# Minibinder swaps against a bacterial DUF427 domain-containing protein

A lone tryptophan, set in a strand among several tyrosines, marked the binding site on the target, a bacterial DUF427 domain-containing protein. All structures here were computed, and every verdict on binding came from a prediction rather than a measurement.

Target sequence: MTDRPVLEPSAAHPITVAPTGRHVVVRLNGEVVAETDAALTLQEASYPAVQYIPMTDVPAERLRPSDTATYCPYKGEAGYFDVVAGGQTVADAVWTYRDPYPAVAQIAGHVAFYADKADITVDP

Starting binder: SELERLYEKQLNFMRNMLDYLRDAMKKAKEVSEESIRKFKRLQEIRDEHIENRHDRKALIELHEEFKKIAVKLIDLLAEAIHPQ

Backbone model:
């Protein structure tokens, strides 16, 4: 069997996760699809920060399971959801690491939205 | 031996990483010349690692160089292979 490679965060590729500490609202197609005070901010290498939102703060009717999956050597396997908003279904707009590796264990039970598919505001 | 176990563990990691990166490059819409050069360098390091299987210092140094380059190649391919 082929094992997937595993990498640990380091100075060359740092990853931090911390409470956002601000109100976060996600809008898609003109509708609020998520709202929380309990988001986590993930900062990875030189990438833009990502808001991880507790899945329980996203109305279940907004999320449609997707068969899409990807793999990150630092975080594990990501699964995806389509998002229902404004009479439309937007494919693979949301991801989640259901069983994240220990270095990012805090993002378990959270989802993140693609910033090019949704409008994410922090402390509006 | 411990040296043989180190060699086999490192080689297995290199092979699995090369398979993963090759698949990621196939799925990417565009693959830069820099990405191709880094992938070729990873293959060269794997081959040098095999040639130096009896030299503990070389194995450690080659494995560290491999990881450094692999991390950079992952960064170049990031949006093609997984979300942040």
């Amino acid at each position: 069997m082929t094992d997937r490679p595993v990498l640990e965060p380091s100075a060359a590729h740092p990853i931090t996760v911390a409470p956002t500490g601000r109100h976060v609202v996600v809008r898609l197609n003109g509708e609020v699809v998520a709202e929380t005070d309990a988001a986590l901010t993930l900062q990875e290498a030189s990438y833009p920060a990502v808001q991880y939102i507790p899945m329980t703060d996203v109305p279940a009717e907004r999320l449609r399971p997707s068969d899409t999956a990807t793999y990150c050597p630092y975080k594990g396997e990501a699964g995806y959801f389509d998002v229902v908003a404004g009479g439309q279904t937007v494919a693979d707009a949301v991801w989640t690491y259901r069983d994240p590796y220990p270095a990012v264990a805090q993002i378990a039970g959270h989802v993140a939205f693609y910033a090019d598919k949704a409008d994410i505001t922090v402390d509006p | 031996s411990e040296l043989e176990r180190l060699y086999e563990k490192q080689l297995n990691f290199m092979r699995n990483m090369l398979d993963y990166l090759r698949d990621a490059m196939k799925k990417a819409k565009e693959v830069s010349e820099e990405s191709i050069r880094k992938f070729k360098r990873l293959q060269e390091i794997r081959d040098e690692h095999i040639e130096n299987r009896h030299d503990r210092k070389a194995l450690i140094e080659l494995h560290e160089e491999f990881k450094k380059i692999a991390v950079k190649l992952i960064d170049l391919l990031a949006e093609a292979i997984h979300p942040q």

The 84-residue binder laid helix 1 against the target's N-terminal loop and helix 3 against target H13 and Y47. Its C-terminal tail reached target W95. Each candidate was made from the incumbent, the best design so far, and compared with it.

## 1. F13D

Swapping F13 in binder helix 1 for aspartate decreased predicted affinity. The phenyl ring had rested on target L7, whereas aspartate found no lasting partner. A short, charged side chain was probably a poor cover for that leucine.

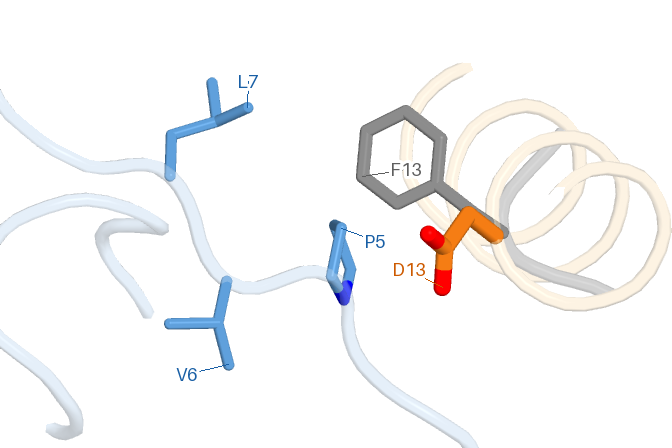
F13D beside target P5, V6 and L7, with the old side chain in gray, the new one in orange and target residues in blue. The close-ups each come from a single predicted structure, whose polar contacts are dashed; the text follows the consensus of the predictions, so the two can differ.

## 2. R15E

The charge reversal R15E, also in helix 1, left predicted affinity about level, and the incumbent stayed. Neither side chain engaged the target consistently, which may be why the charge mattered so little.

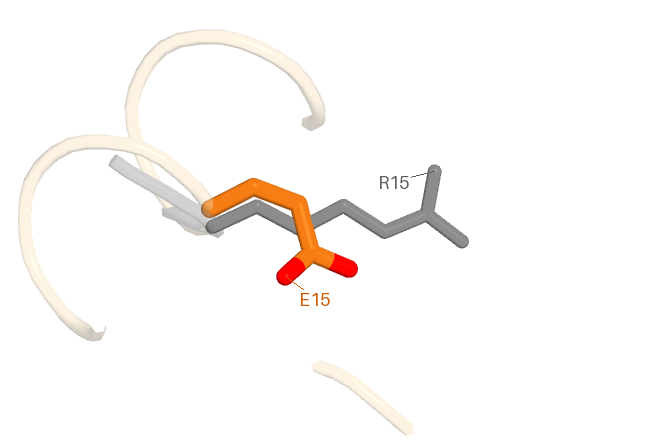
R15E, with no target residue near enough to be drawn.

## 3. E79P

With E79P near the end of binder helix 3, the modelled interface improved, and this candidate became the incumbent. Neither residue held a stable contact with the target, so contacts did not explain the gain. Proline restricts the backbone and may have helped to position the tail.

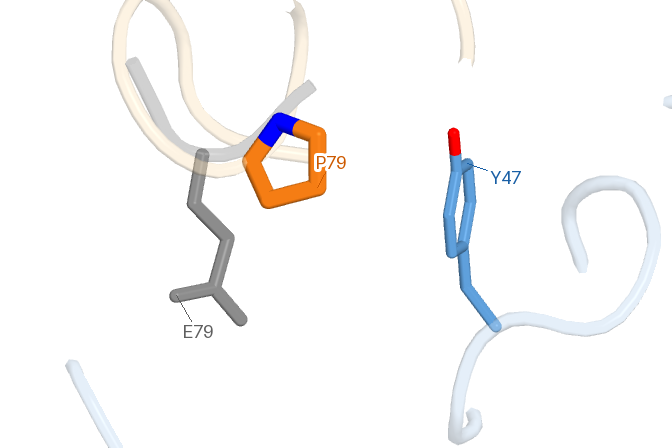
E79P near target Y47.

## 4. H82K+Q84D

The tail swaps H82K+Q84D were expected to hurt binding and were dropped. Histidine had lain against target Y71 and C72, while lysine formed a salt bridge with target E44 and leaned on Y47. Aspartate only grazed target V50 and W95, giving up the glutamine's packing on Y47 and its backbone hydrogen bonds to Y52 and K75.

Binder A78 gained contact with target Y47, but binder P83 lost its hold on target A78 and Y97. The salt bridge apparently could not pay for a loosened tail, though neither swap could be blamed alone.

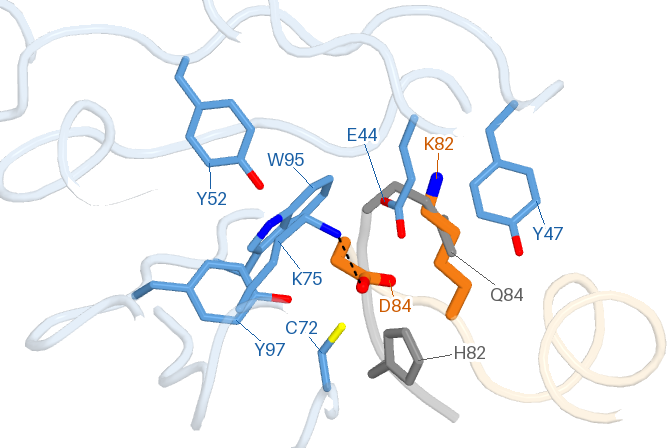
H82K+Q84D among target E44, Y47, Y52, C72, K75, W95 and Y97.

## 5. M17V+D75T

Predicted affinity increased with M17V+D75T, in helices 1 and 3, and both swaps were carried forward. Methionine had covered target P5 and L7, whereas valine just brushed P5. Aspartate had hydrogen-bonded to target H13 and Y47. Threonine kept the H13 bond, packed against that ring as well, and bonded to Y47 through its backbone.

Binder P79 also settled onto target Y47, while binder Y20 lost its hydrogen bond to the backbone of target Y71. Threonine's pairing of a hydroxyl with a methyl group plausibly suited H13, but the two swaps were not separated.

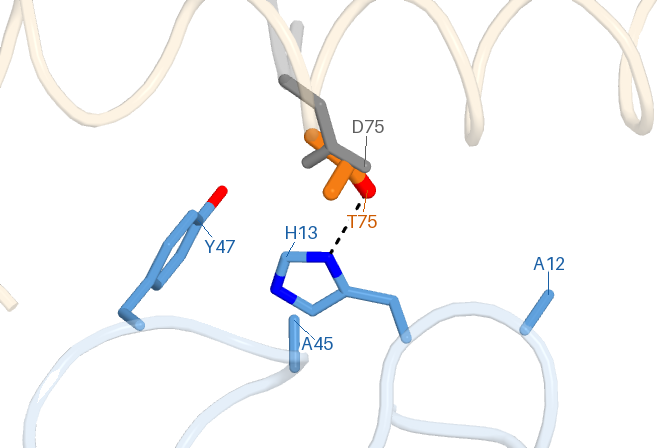
D75T with target A12, H13, A45 and Y47.

## 6. V71A

The modelled interface deteriorated with V71A in helix 3. Valine had sat against target A12, but alanine only skimmed L7, A12, H13 and Y74. Although binder I74 picked up target L7, the smaller side chain probably left this spot underfilled.

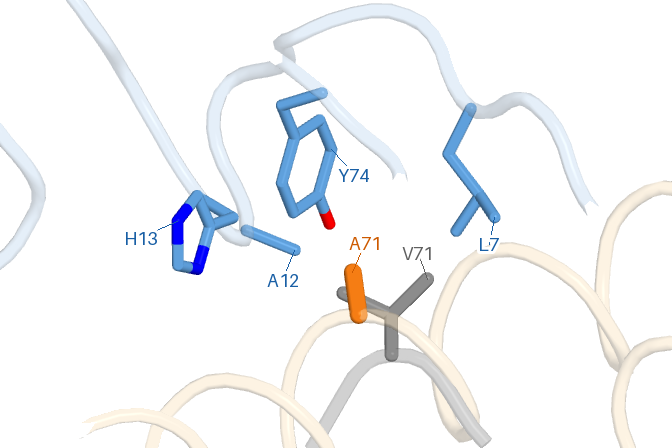
V71A facing target L7, A12, H13 and Y74.

## 7. P79L

P79L in helix 3 sharply decreased predicted affinity. Leucine touched target Y47 as proline had, and binder A78 joined it there, so the contacts offered no clear cause. Since proline had also outdone glutamate, its effect on backbone shape was a likelier advantage than hydrophobicity alone.

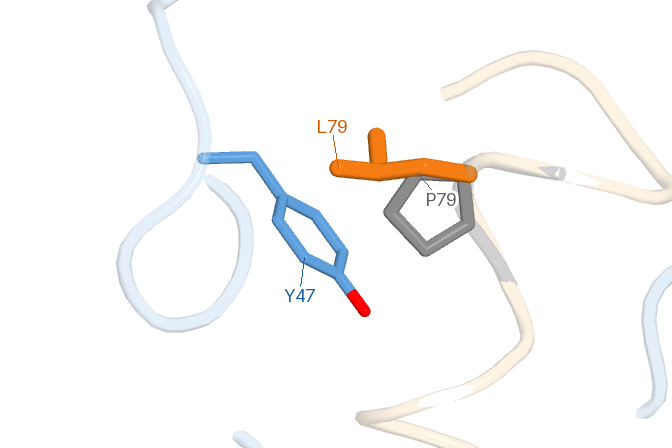
P79L next to target Y47.

## 8. T75I

T75I in helix 3 was expected to hurt binding badly. Isoleucine preserved the packing against target H13 and the backbone bond to Y47, but had no hydroxyl for the hydrogen bond to H13. Losing that bond, perhaps together with the extra bulk, was the likely cost.

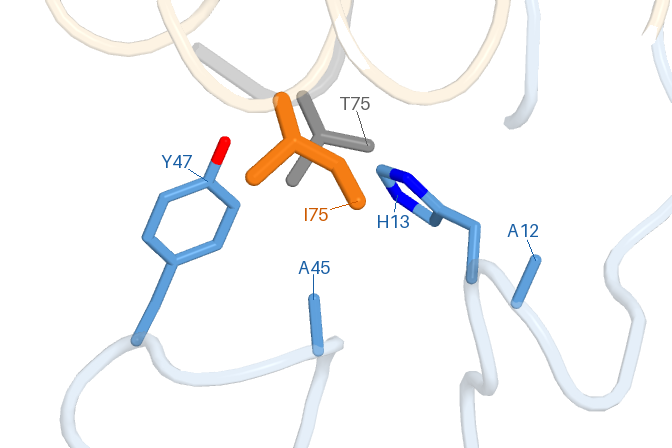
T75I alongside target A12, H13, A45 and Y47.

## 9. N16G+T75D

With N16G+T75D, in helices 1 and 3, the modelled interface deteriorated greatly. Asparagine had packed against target D3, whereas glycine made only glancing contact with T2, D3 and P5. Aspartate kept the hydrogen bonds to target H13 and Y47 but lost the packing on H13, and binder Y20 regained its bond to target Y71. Both swaps thinned the packing, and glycine may also have destabilized the helix, but their shares of the loss were unknown.

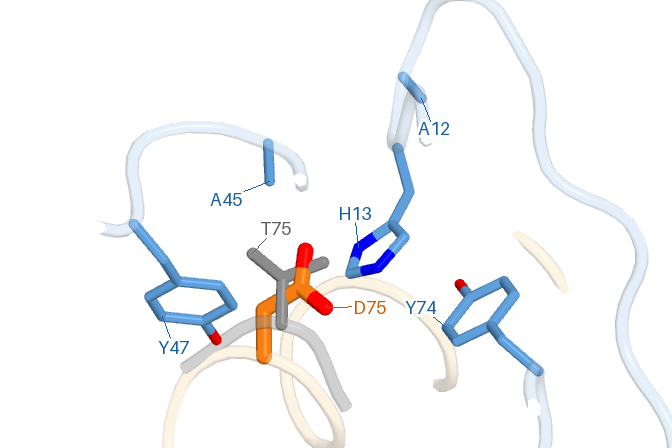
T75D near target A12, H13, A45, Y47 and Y74.

## 10. H82Y

The tail swap H82Y increased predicted affinity and gave a new incumbent. Tyrosine retained the histidine's contacts with target Y71 and C72, extended them to E44 and P73, and hydrogen-bonded to E44. The longer aromatic side chain seemed to span this patch better, with a hydroxyl to offer the carboxylate.

Elsewhere, binder Y20 recovered its bond to the backbone of target Y71 and binder A78 met target Y47, while binder P83 slipped off target Y114.

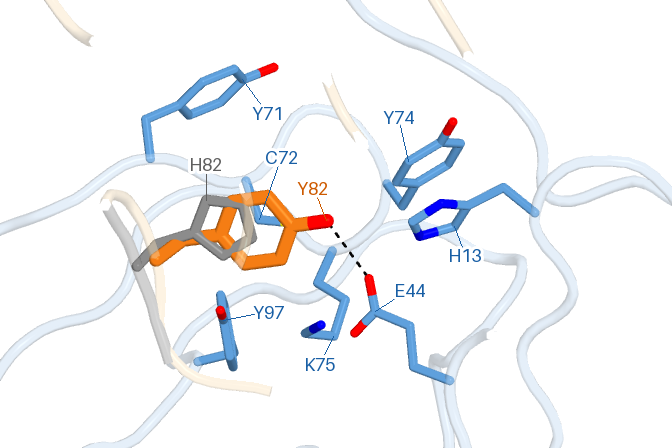
H82Y among target H13, E44, Y71, C72, Y74, K75 and Y97.

## 11. A78L

Predicted affinity decreased steeply with A78L in binder helix 3. Leucine lay against target Y47 just as alanine had, but packing was lost between binder T75 and target H13, and between binder Y82 and target E44. The larger side chain may have wedged its neighbours away from the target.

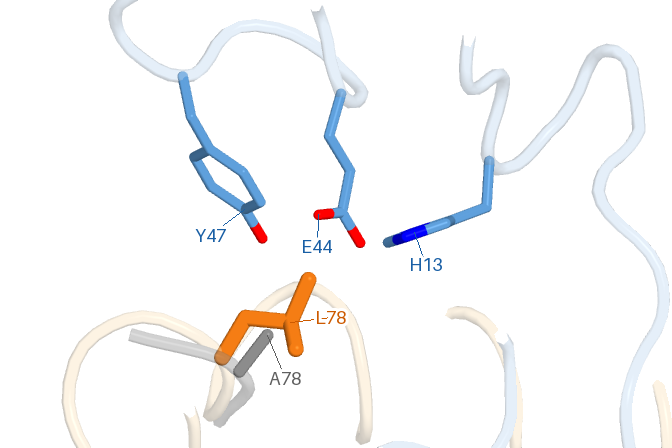
Binder A78L with target H13, E44 and Y47.

## 12. V71I+A78I

Together, the helix 3 swaps V71I+A78I were expected to hurt binding. Binder I71 reached target H13 in addition to A12, and I78 stayed on target Y47. Binder Q84 gained contact with target E44, but T75 again stopped packing against target H13. That echo of A78L suggested crowding at binder position 78, though this pair alone could not establish it.

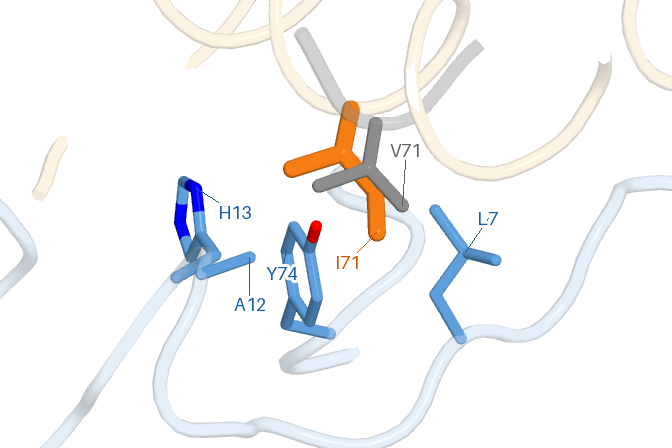
V71I beside target L7, A12, H13 and Y74.

## 13. P83L

P83L in the tail made the modelled interface deteriorate severely. Proline had nestled among target A78, Y80, W95 and Y97, with a backbone hydrogen bond to Y97. Leucine gave all of this up and touched target Y47 instead. Binder Y82 also lost target Y71 and P73, and binder Q84 lost Y47, suggesting that the compact proline ring had anchored the whole tail.

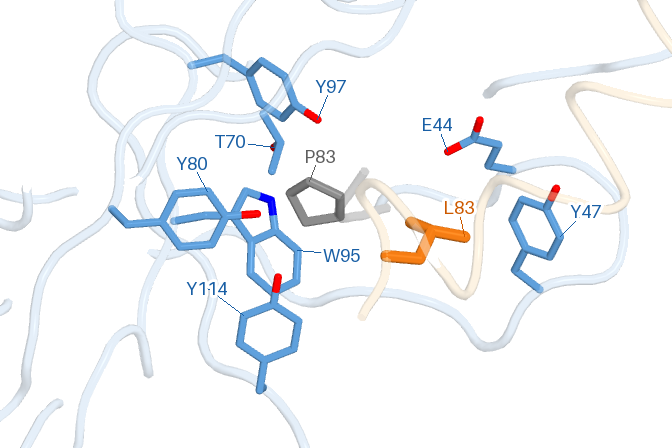
P83L with target E44, Y47, T70, Y80, W95, Y97 and Y114.

## 14. A78I

On its own, binder A78I greatly decreased predicted affinity. Contact with target Y47 persisted, but binder T75 lost its packing on target H13, as it had with every enlargement of this alanine. Space there appeared to be tight. The milder loss in candidate 12 implied that V71I had partly compensated in that setting.

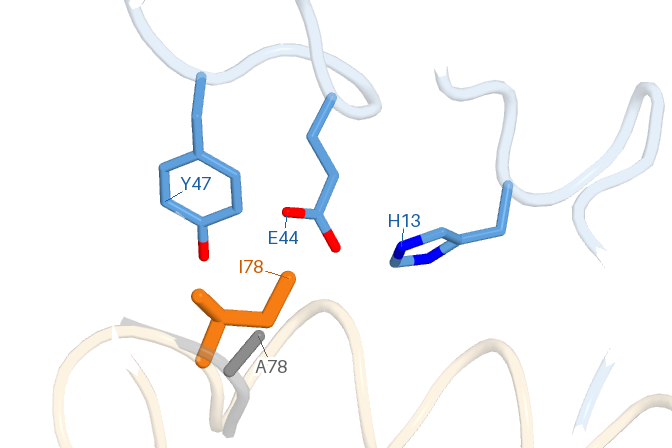
Binder A78I near target H13, E44 and Y47.

## 15. K72Q+T75D

The modelled interface deteriorated with K72Q+T75D in helix 3. Binder position 72 had no persistent target partner before or after. Aspartate once more kept the hydrogen bonds at position 75 without packing on target H13, while binder V71 lost target A12 and binder Y82 lost target Y71. The contacts pointed to T75D, although an effect of K72Q could not be excluded.

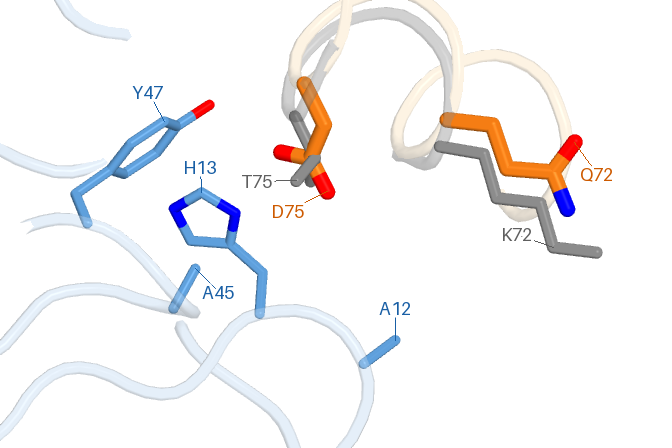
K72Q+T75D with target A12, H13, A45 and Y47.

## 16. Y82K

Y82K in the tail was expected to hurt binding considerably. Lysine replaced the hydrogen bond to target E44 with a salt bridge, but of the tyrosine's packing partners it kept only C72. It also brought a positive charge close to target K75. Lost ring contacts and charge repulsion probably outweighed the ion pair.

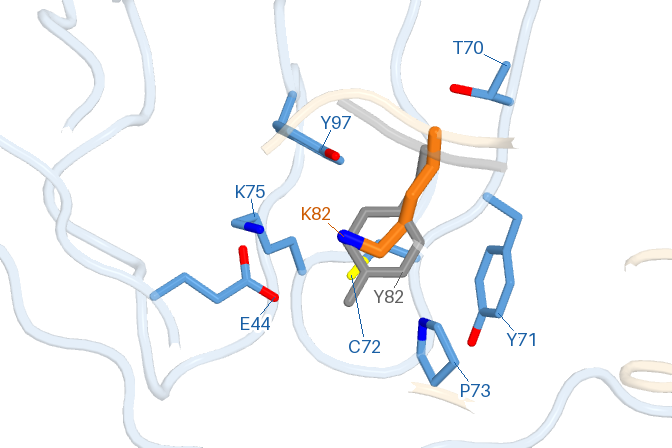
Y82K among target E44, T70, Y71, C72, P73, K75 and Y97.

## 17. P83E

A large decrease in predicted affinity followed the tail swap P83E. Glutamate still lay against target W95 and Y97, formed a salt bridge with K75, and made hydrogen bonds to Y97 and, through its backbone, to Y80 and Y114. However, it no longer packed against target A78 and Y80, and it sat near the negative E44. Binder Q84 also lost its contacts with target Y47 and Y52. The added polar bonds seemed a poor substitute for proline's shape and rigidity.

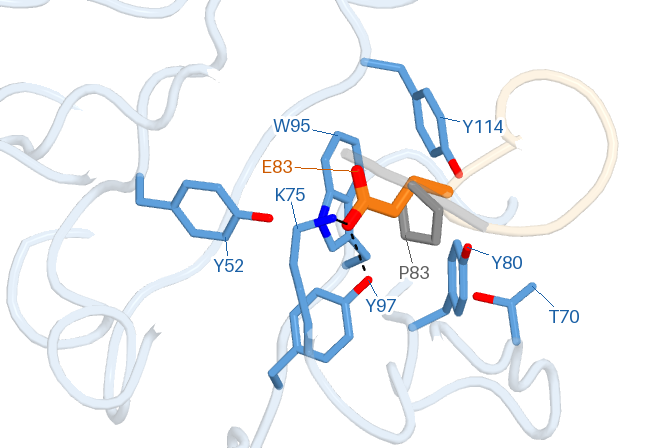
P83E with target Y52, T70, K75, Y80, W95, Y97 and Y114.

## 18. Q84Y

Q84Y at the binder's C-terminus decreased predicted affinity. Tyrosine kept the glutamine's packing on target Y47 and backbone bond to Y52, and added contact with P48. The backbones of binder P83 and Y84 also bonded to target K75. These richer contacts did not account for the decline.

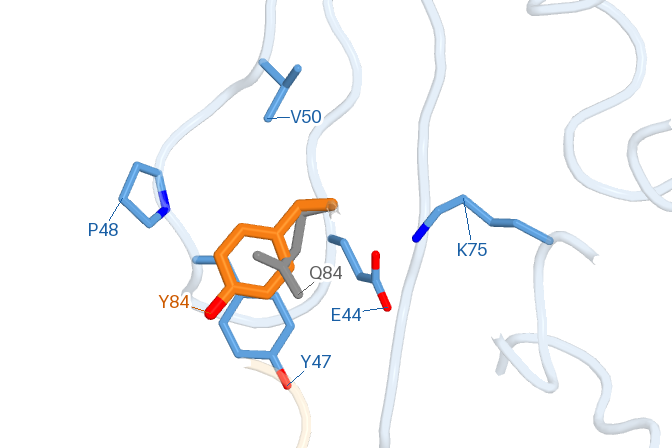
Q84Y beside target E44, Y47, P48, V50 and K75.

## The resulting design

Candidate 10 was the best overall, carrying M17V+D75T+E79P+H82Y. Its modelled interface was much improved over the start and was predicted with confidence.

Final binder: SELERLYEKQLNFMRNVLDYLRDAMKKAKEVSEESIRKFKRLQEIRDEHIENRHDRKALIELHEEFKKIAVKLITLLAPAIYPQ

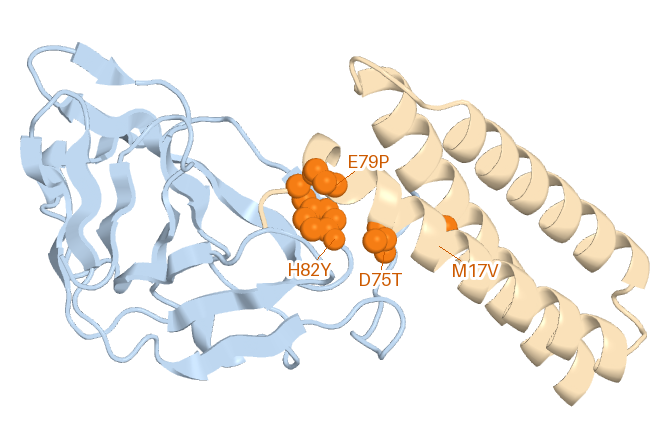
The whole final complex, with the target in pale blue, the binder in pale orange and side chains that differ from the start as orange spheres.

## What this target wanted from a binder

In the binder's tail, the predictions favored proline at 83, seated against target W95 and the nearby tyrosines, and tyrosine at 82, reaching from target Y71 to E44. Glutamine was preferred to tyrosine at 84.

In helix 3, they favored threonine at 75, which both bonded to and packed against target H13. They also favored a small alanine at 78 and a proline at 79 beside target Y47, and valine over alanine at 71 against target A12. In helix 1, the hydrophobic F13 was preferred to aspartate on target L7. Binder N16, V17, D19 and Y20 lined the target's N-terminal loop, though none was tested alone.

The predictions disfavored bulk at binder position 78, removal of the hydrogen-bonding group at 75, and replacement of either proline. They also disfavored the charged residues tried at 13, 82 and 83, even where these formed a salt bridge. With target E44 and K75 both near the tail, a charge that paired with one risked repelling the other.